# Editing a helical minibinder against a methyl-accepting chemotaxis protein

A phenylalanine stood out at the binding site, an aromatic ring on a helical surface made largely of aliphatic side chains. The target was a bacterial methyl-accepting chemotaxis protein, possibly just one domain of it, and the binder was an 88-residue miniprotein with two helices.

Target sequence: MHAVEALNQQAEKVEEIISLVSDIAEQTNLLTLNASIEAARAGEHGKGFAVVADEVRKLADESSKAVQGVRDLIQNIQSEVGNVVSNIESQVKAASDDLPKRRKQAKCLQLWKVLFK

Starting binder: SSSSEGKSVDEQLEEGKAFLRKERSKLRIAQKLLKAAAAKVIADLKKEVATDKEFAKEEGEALADVLANLDQLSAFLDEKEEKVEEMD

Structure prediction before any mutation:
């Protein structure tokens, strides 16, 4: 069960990094929008600047989408693992009076629920 | 170009480009951090699924599909990283 505990800690670390990337992407998007406006005001002199500003802004948009995709996938994984734990818990409950094998499975499920919640 | 009381238009544009390259570098570093963290989660989940697949055969298939989507996302982030490095 050490692997499940480590997995939960890694999921929390990923969420912190998601928040960091999201903040940087949002800030970059806003700054490059302003840069695009200033490039338009510079006319001919601003054309190269405008191209770079637009490419960086598009990258910030793509980074925001990637962050949300990772967040959604991690949430789905946590939900699917929760469903697996629930299904086994129901099977163990239905066979509650049985052999030490069932007791061992129930003990493993309790550890999973504590660590993975 | 002229100097002093304000920077010339050319100087302002070069400073703007340098600023945008710095922001691009921040995004590259951030994307690399996200990729590394997602890869760690992928590796840990694959190990957990392999250990416990005998009790969750059908749920194991659902987890494998999600892990495949994480691999796709990792490849997507690699592609975007390469495109940023090709800019300028």
């Amino acid at each position: 069960m050490h692997a499940v505990e480590a997995l939960n800690q890694q999921a929390e670390k990923v969420e912190e990094i998601i928040s960091l990337v999201s903040d940087i992407a949002e800030q970059t998007n806003l700054l490059t929008l302003n840069a695009s406006i200033e490039a338009a005001r510079a006319g001919e002199h601003g054309k190269g600047f405008a191209v770079v500003a637009d490419e960086v802004r598009k990258l910030a948009d793509e980074s925001s989408k990637a962050v949300q995709g990772v967040r959604d996938l991690i949430q789905n994984i946590q939900s699917e693992v929760g469903n697996v734990v629930s299904n086994i818990e129901s099977q163990v409950k239905a066979a509650s009076d049985d052999l030490p094998k069932r007791r061992k499975q129930a003990k493993c499920l309790q550890l999973w629920k504590v660590l993975f919640k | 170009s002229s100097s002093s009381e304000g920077k010339s238009v050319d100087e302002q544009l070069e400073e703007g480009k340098a600023f945008l390259r710095k922001e691009r570098s921040k995004l590259r570093i951030a994307q690399k951090l996200l990729k590394a963290a997602a890869a760690k989660v992928i590796a840990d989940l694959k190990k957990e699924v392999a250990t416990d697949k005998e009790f969750a055969k059908e749920e194991g298939e659902a987890l494998a599909d999600v892990l495949a989507n994480l691999d796709q996302l990792s490849a997507f982030l690699d592609e975007k990283e390469e495109k940023v490095e090709e800019m300028d």

All structures were computed, and every binding outcome is a prediction from the modelled interface, not a measurement. Each variant was compared with the baseline, the best design up to that point, and its edits were carried forward only if it did better.

## F to L at position 19, R to I at position 24

In the binder's first helix, F19 lay against target L31 and R24 against target L59. The modelled interface deteriorated when both were replaced. No reliable binding pose emerged, so the loss could not be traced to either edit.

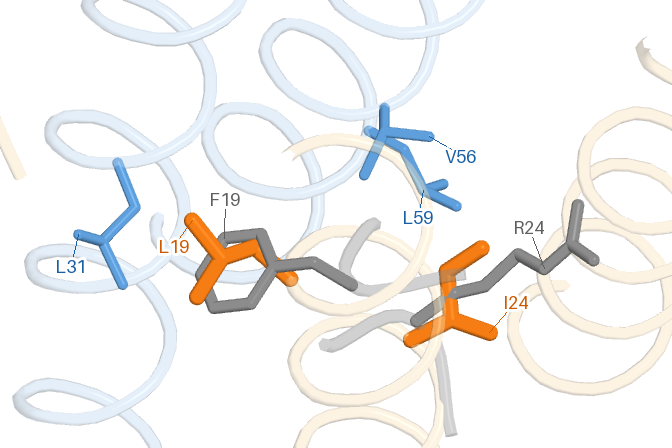
F to L at position 19 and R to I at position 24 near target L31, V56 and L59, with old side chains gray, new ones orange and target residues blue. Dashes in these pictures mark polar contacts in a single prediction; some don't hold up in repeat predictions, and the text doesn't count them.

## L to A at position 45

Binder L45, further along the first helix, touched target L7. Trimming it to alanine was predicted to diminish binding. The binder's placement became uncertain, perhaps because a methyl group was too short to maintain this hydrophobic contact.

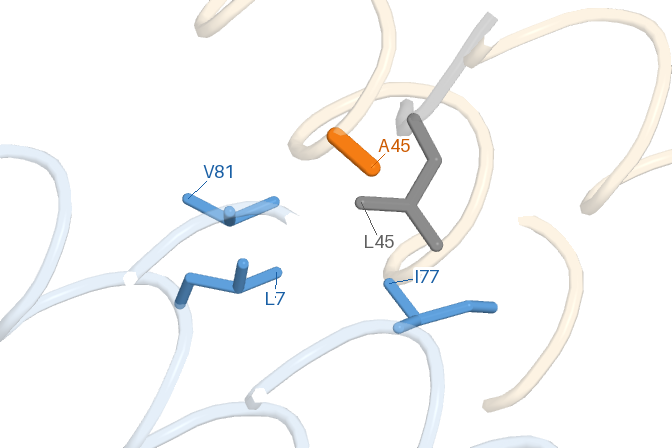
L to A at position 45, with target L7, I77 and V81.

## R to K at position 24, V to L at position 41

Binder R24 rested on target L59, and binder V41 on target Q10 and V14. With lysine and leucine in their places, the modelled interface improved, and this variant became the baseline.

K24 formed a salt bridge with target E55 while lying across target V56 and L59, a natural fit for a greasy stem with a charged tip. The longer L41 kept valine's partners and added target A11 and a backbone hydrogen bond with target Q10. Binder V49 also met target W112. Either edit could have supplied the gain.

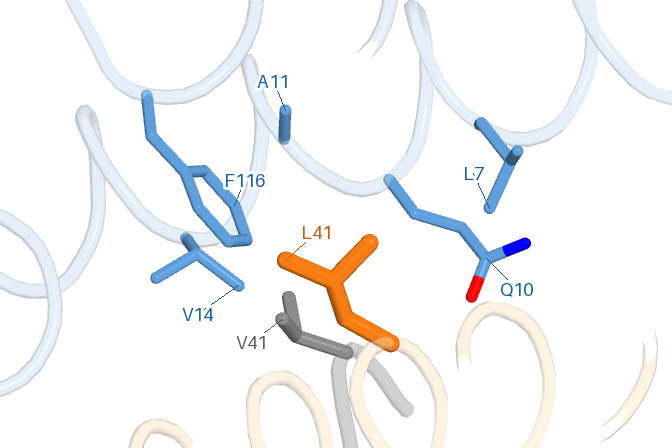
V to L at position 41, with target L7, Q10, A11, V14 and F116.

## L to I at position 13, K to Q at position 40

In the first helix, binder L13 sat against target A42, H45 and F49, while binder K40 touched target Q10. These conservative edits were together predicted to diminish binding.

Q40 still touched target Q10, but I13 lost target A42, and binder L41 lost its backbone hydrogen bond. Isoleucine's earlier branching may have fitted less well, though the missing lysine charge could also have mattered.

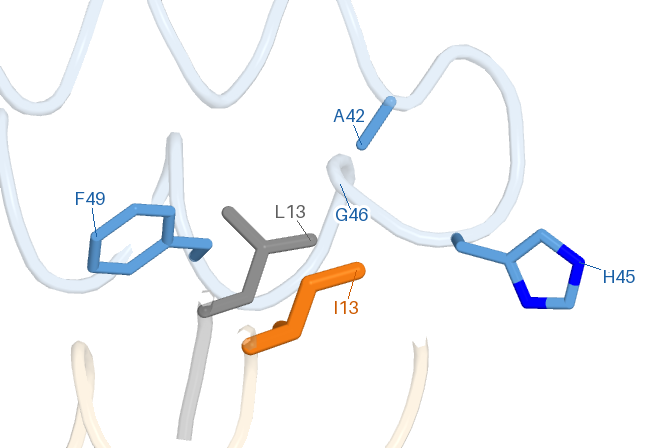
L to I at position 13, with target A42, H45, G46 and F49.

## A to L at position 62

Binder A62, early in the second helix, touched target V84. The modelled interface deteriorated with leucine there. L62 added target N83, but binder L41 lost its backbone hydrogen bond and binder V49 left target W112. The extra bulk may have nudged the binder away from better contacts.

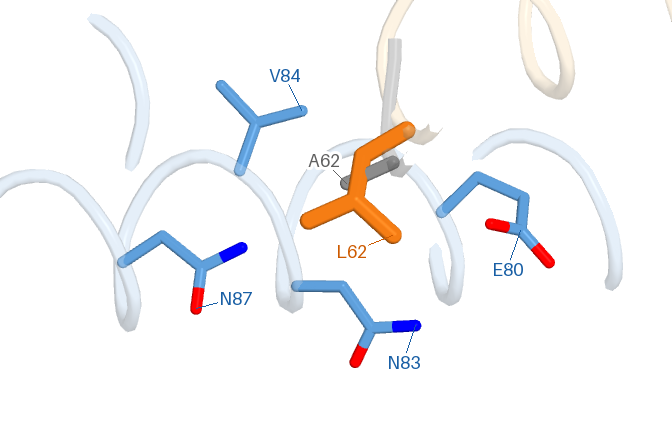
A to L at position 62, with target E80, N83, V84 and N87.

## V to Q at position 66

Binder V66, in the second helix, lay against target E80 and V81. Glutamine was predicted to boost binding and entered the baseline.

The pose shifted, placing Q66 against target I88 and Q105. In the first helix, binder L34 gained target I18, V21 and V67, although hydrogen bonds with target Q10 were lost. The benefit may have come from this reseating as much as from glutamine's longer, polar side chain.

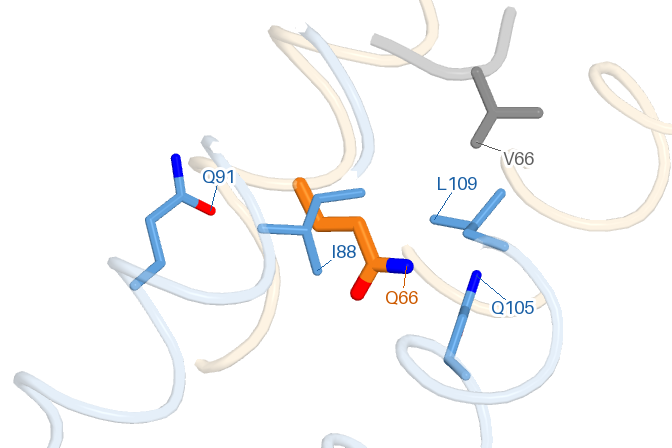
V to Q at position 66, with the old binder laid onto the new pose and target I88, Q91, Q105 and L109 drawn.

## K to Y at position 40

Binder K40 lay alongside target Q10. With tyrosine, the modelled interface deteriorated sharply. No dependable pose remained, suggesting that a rigid, neutral ring was a poor substitute for the flexible, charged lysine.

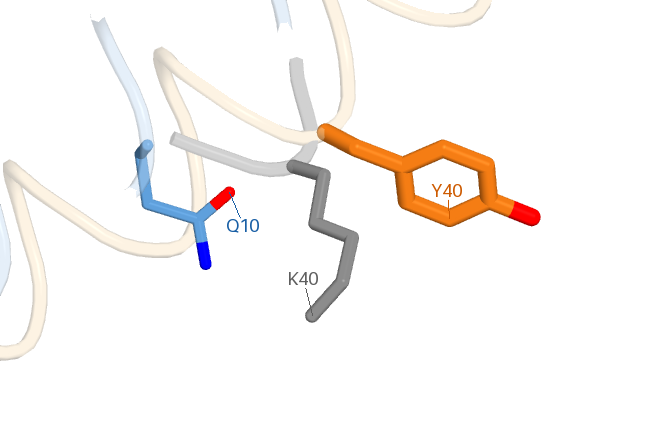
K to Y at position 40, with target Q10.

## L to R at position 13, K to A at position 80

Binder L13 covered target A42, H45 and F49, and binder K80, late in the second helix, touched target L73. The pair of edits was predicted to diminish binding greatly. The binder had no settled placement. Putting a charge against target F49 was a plausible cause, as was removing the lysine stem from target L73.

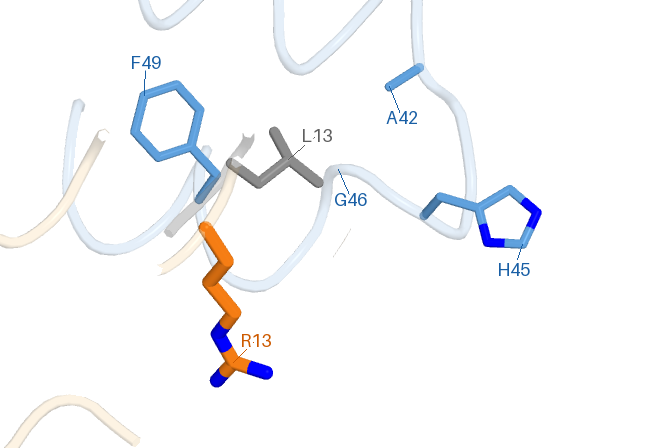
L to R at position 13, with target A42, H45, G46 and F49.

## E to D at position 23, L to H at position 45

Binder E23 leaned on target L31, and binder L45 on target L7. Aspartate and histidine brought a large deterioration in the modelled interface, leaving no trustworthy pose. Both edits offered less hydrophobic surface to a target leucine, so either could have been responsible.

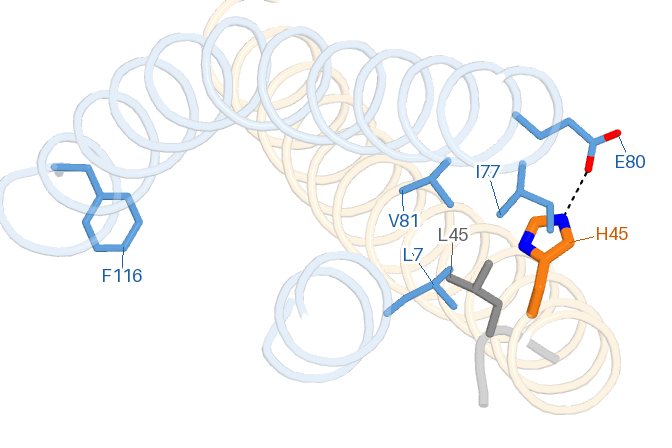
L to H at position 45, with target L7, I77, E80, V81 and F116.

## L to I at position 45, N to P at position 69

Binder L45 contacted target L7, while binder N69, in the second helix, hydrogen-bonded to target N87. This combination was predicted to diminish binding severely.

The pose moved, I45 only grazed target L7, and P69 held no lasting contact. Binder Q31 also lost its hydrogen bond to target S63. Proline lacks a backbone NH and may have distorted the helix, so isoleucine's share of the damage was unclear.

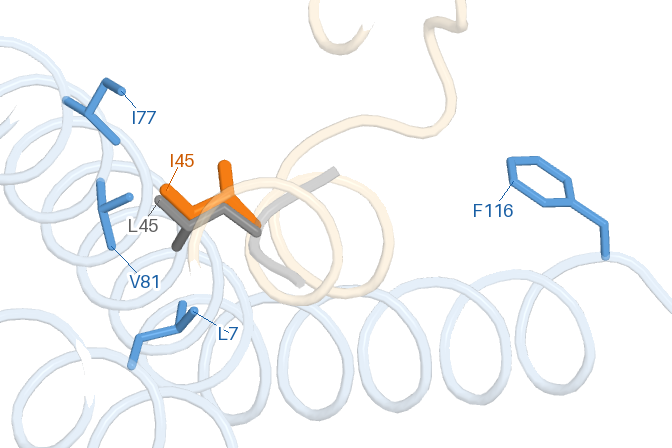
L to I at position 45, with target L7, I77, V81 and F116.

## I to L at position 42, L to V at position 45

Binder I42 touched target L73, about a helical turn from the contact of binder L45 with target L7. Although both replacements were hydrophobic, the modelled interface deteriorated badly. No credible pose was found. Valine's shorter reach fitted the earlier alanine result, but the edit at position 42 was not tested separately.

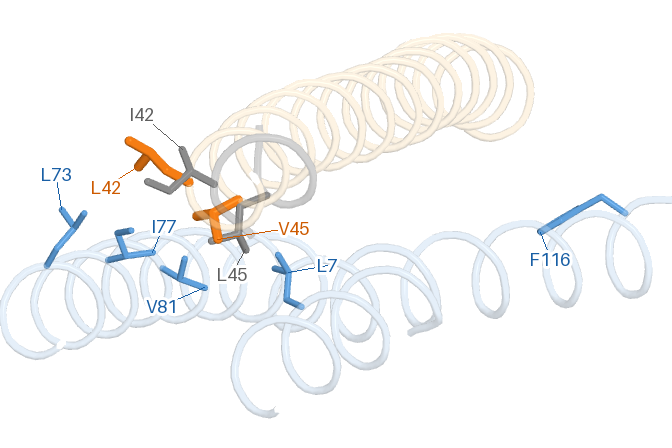
L to V at position 45 and I to L at position 42, with target L7, L73, I77, V81 and F116.

## K to F at position 24, V to A at position 49

Binder K24 paired with target E55 and crossed target V56 and L59, while binder V49 touched target W112. These edits were predicted to diminish binding by a wide margin. The pose became unreliable. Phenylalanine could not form the salt bridge and alanine offered the tryptophan less surface, and either might explain the loss.

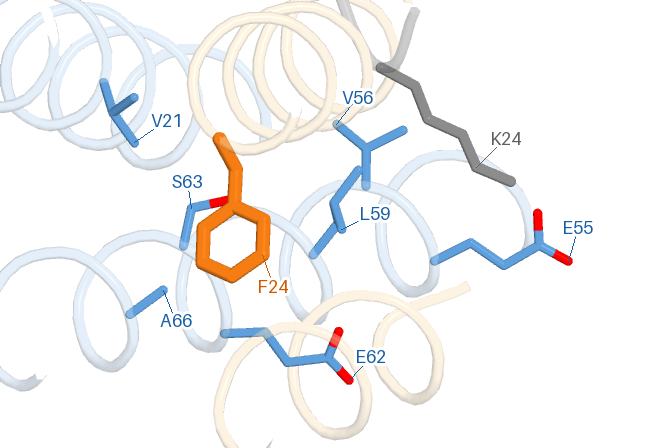
K to F at position 24, with the variant laid onto the earlier design's pose and target V21, E55, V56, L59, E62, S63 and A66 drawn.

## D to R at position 52

Binder D52, late in the first helix, only brushed target Q105, L109 and W112. The modelled interface improved with arginine, which joined the baseline.

R52 lay against target L111 and W112. Its long stem and flat guanidinium group probably suited those surfaces better than a short carboxylate did. Elsewhere, binder D44 regained a hydrogen bond to target Q10, while binder E48 left target W112.

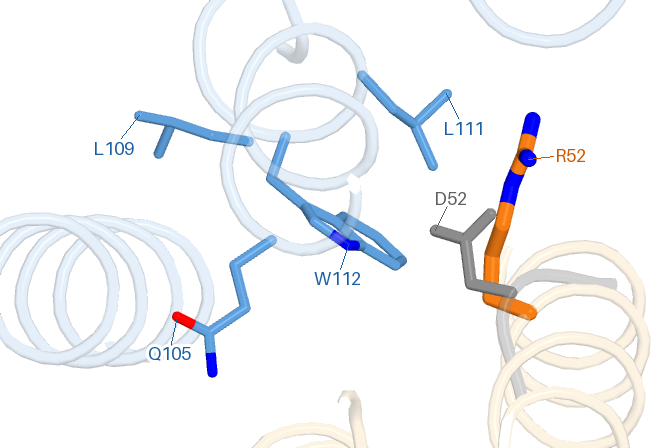
D to R at position 52, with target Q105, L109, L111 and W112.

## L to M at position 63, M to V at position 87

Binder L63, in the second helix, rested on target K104, Q105 and C108, and binder M87, in the terminal loop, on target V70. The variant was predicted to diminish binding.

M63 kept only a glancing contact with target Q105, and V87 scarcely reached target A66 and V70. Looser packing at either site could have accounted for the result.

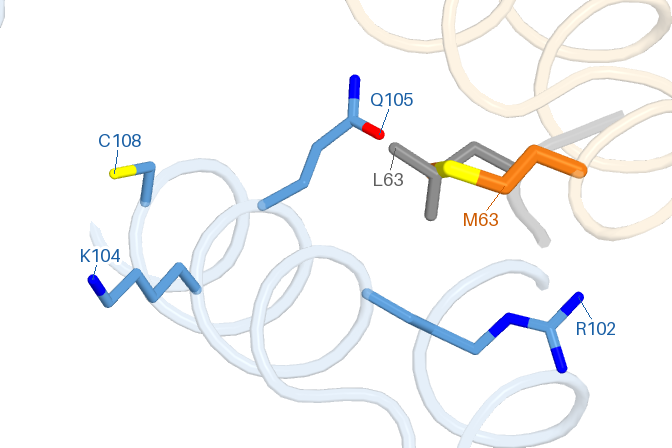
L to M at position 63, with target R102, K104, Q105 and C108.

## L to V at position 63, Q to A at position 66

Binder L63 touched target K104, Q105 and C108. Binder Q66 touched target I88 and C108 and hydrogen-bonded to the backbone of target Q105. When both were shortened, the modelled interface deteriorated markedly.

V63 hardly met target Q105, and A66 had only a backbone hydrogen bond with target Q91. The smaller side chains apparently left this patch underfilled.

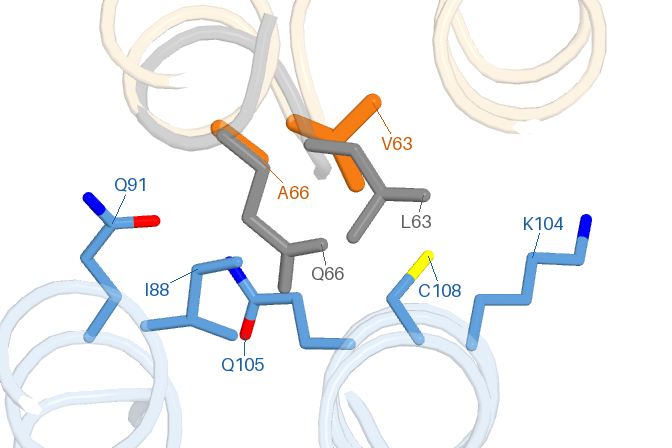
Q to A at position 66 and L to V at position 63, with target I88, Q91, K104, Q105 and C108.

## E to D at position 59, L to F at position 63

Binder E59, at the end of the first helix, formed a salt bridge with target K104, which binder L63 also touched along with target Q105 and C108. The edits were predicted to boost binding, and both passed into the baseline.

D59 paired with target K101 instead, and F63 lay against target K101 and R102. An acid and an aromatic ring plausibly complemented those long, basic side chains, though neither edit was isolated. Binder L41 also gained target F116.

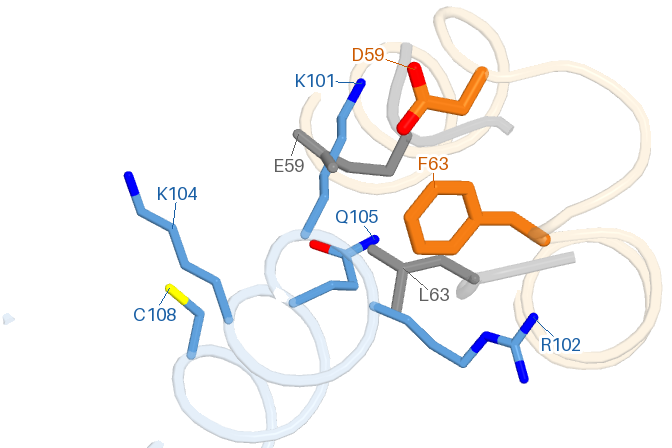
L to F at position 63 and E to D at position 59, with target K101, R102, K104, Q105 and C108.

## V to P at position 9

Binder V9, near the start of the first helix, touched target H45. With proline, the modelled interface was essentially unchanged, and the baseline kept valine. P9 made no persistent contact, suggesting that this edge position contributed little. Helices also tolerate proline best at their beginnings.

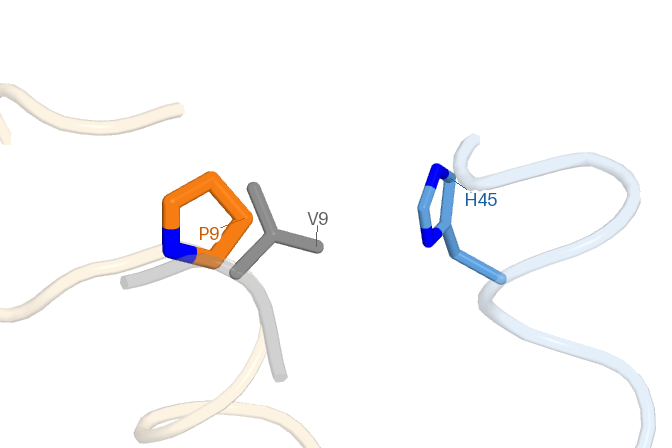
V to P at position 9, with target H45.

## L to N at position 34

Binder L34, midway along the first helix, nestled among target I17, I18, V21, V67 and V70. Asparagine was predicted to diminish binding drastically. N34 retained only target V70, and binder contacts with target L31 and F116 disappeared. A small polar amide probably could neither fill this hydrophobic groove nor find hydrogen-bond partners there.

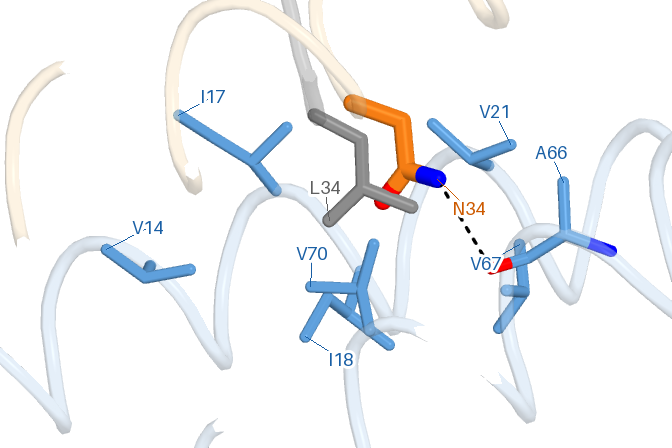
L to N at position 34, with target V14, I17, I18, V21, A66, V67 and V70.

## L to F at position 33, L to A at position 70

Binder L33, in the first helix, touched target I17, and binder L70, in the second, touched target I88 and W112. The modelled interface deteriorated steeply after these edits.

F33 and A70 made only faint contact with target I17 and W112, respectively. The ring may have been too bulky, the alanine too small, or both.

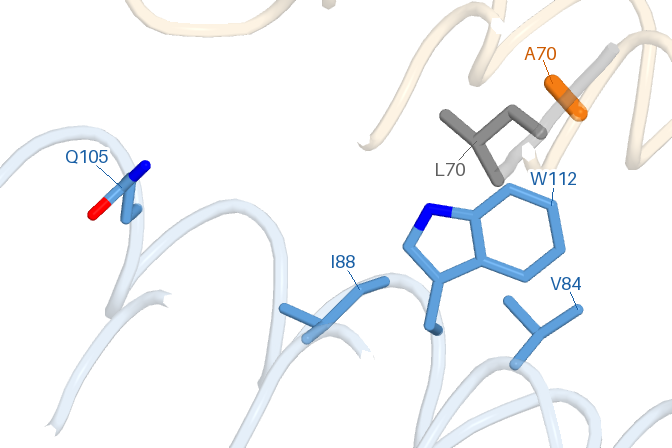
L to A at position 70, with target V84, I88, Q105 and W112.

## The resulting design

The best design carried R to K at position 24, V to L at position 41, D to R at position 52, E to D at position 59, L to F at position 63 and V to Q at position 66. Its interface was modelled confidently, and it was predicted to bind far better than the starting binder.

Final binder: SSSSEGKSVDEQLEEGKAFLRKEKSKLRIAQKLLKAAAAKLIADLKKEVATRKEFAKEDGEAFADQLANLDQLSAFLDEKEEKVEEMD

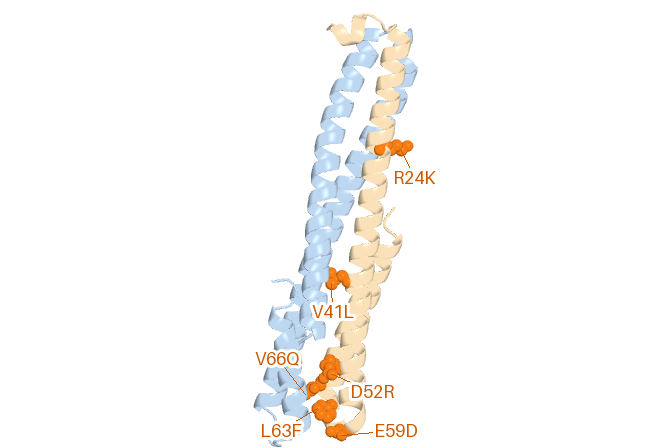
The whole final complex, with the target pale blue, the binder pale orange and side chains differing from the start as orange spheres.

## What this target wants

The predictions favored well-fitted leucines along the binder's first helix. The clearest cases were L34, in the groove around target I17, V21 and V70, and L45, against target L7. Paired edits gave less direct support for binder L13 on target F49, L41 on target V14 and, in the second helix, L70 on target W112.

Around this core, the predictions favored long polar or charged binder residues: K40 beside target Q10, R52 on target W112, Q66 near target I88 and, with weaker evidence, K24 reaching target E55. Binder D59 and F63 were favored as a pair against target K101 and R102.

The predictions argued against a small polar residue at binder position 34, alanine at 45, tyrosine at 40 and, in the earlier pose, added bulk at 62. Proline was tolerated at the start of a helix but was suspect within one. Even swaps among aliphatic residues often accompanied predicted losses, so side-chain shape appeared to matter alongside hydrophobicity.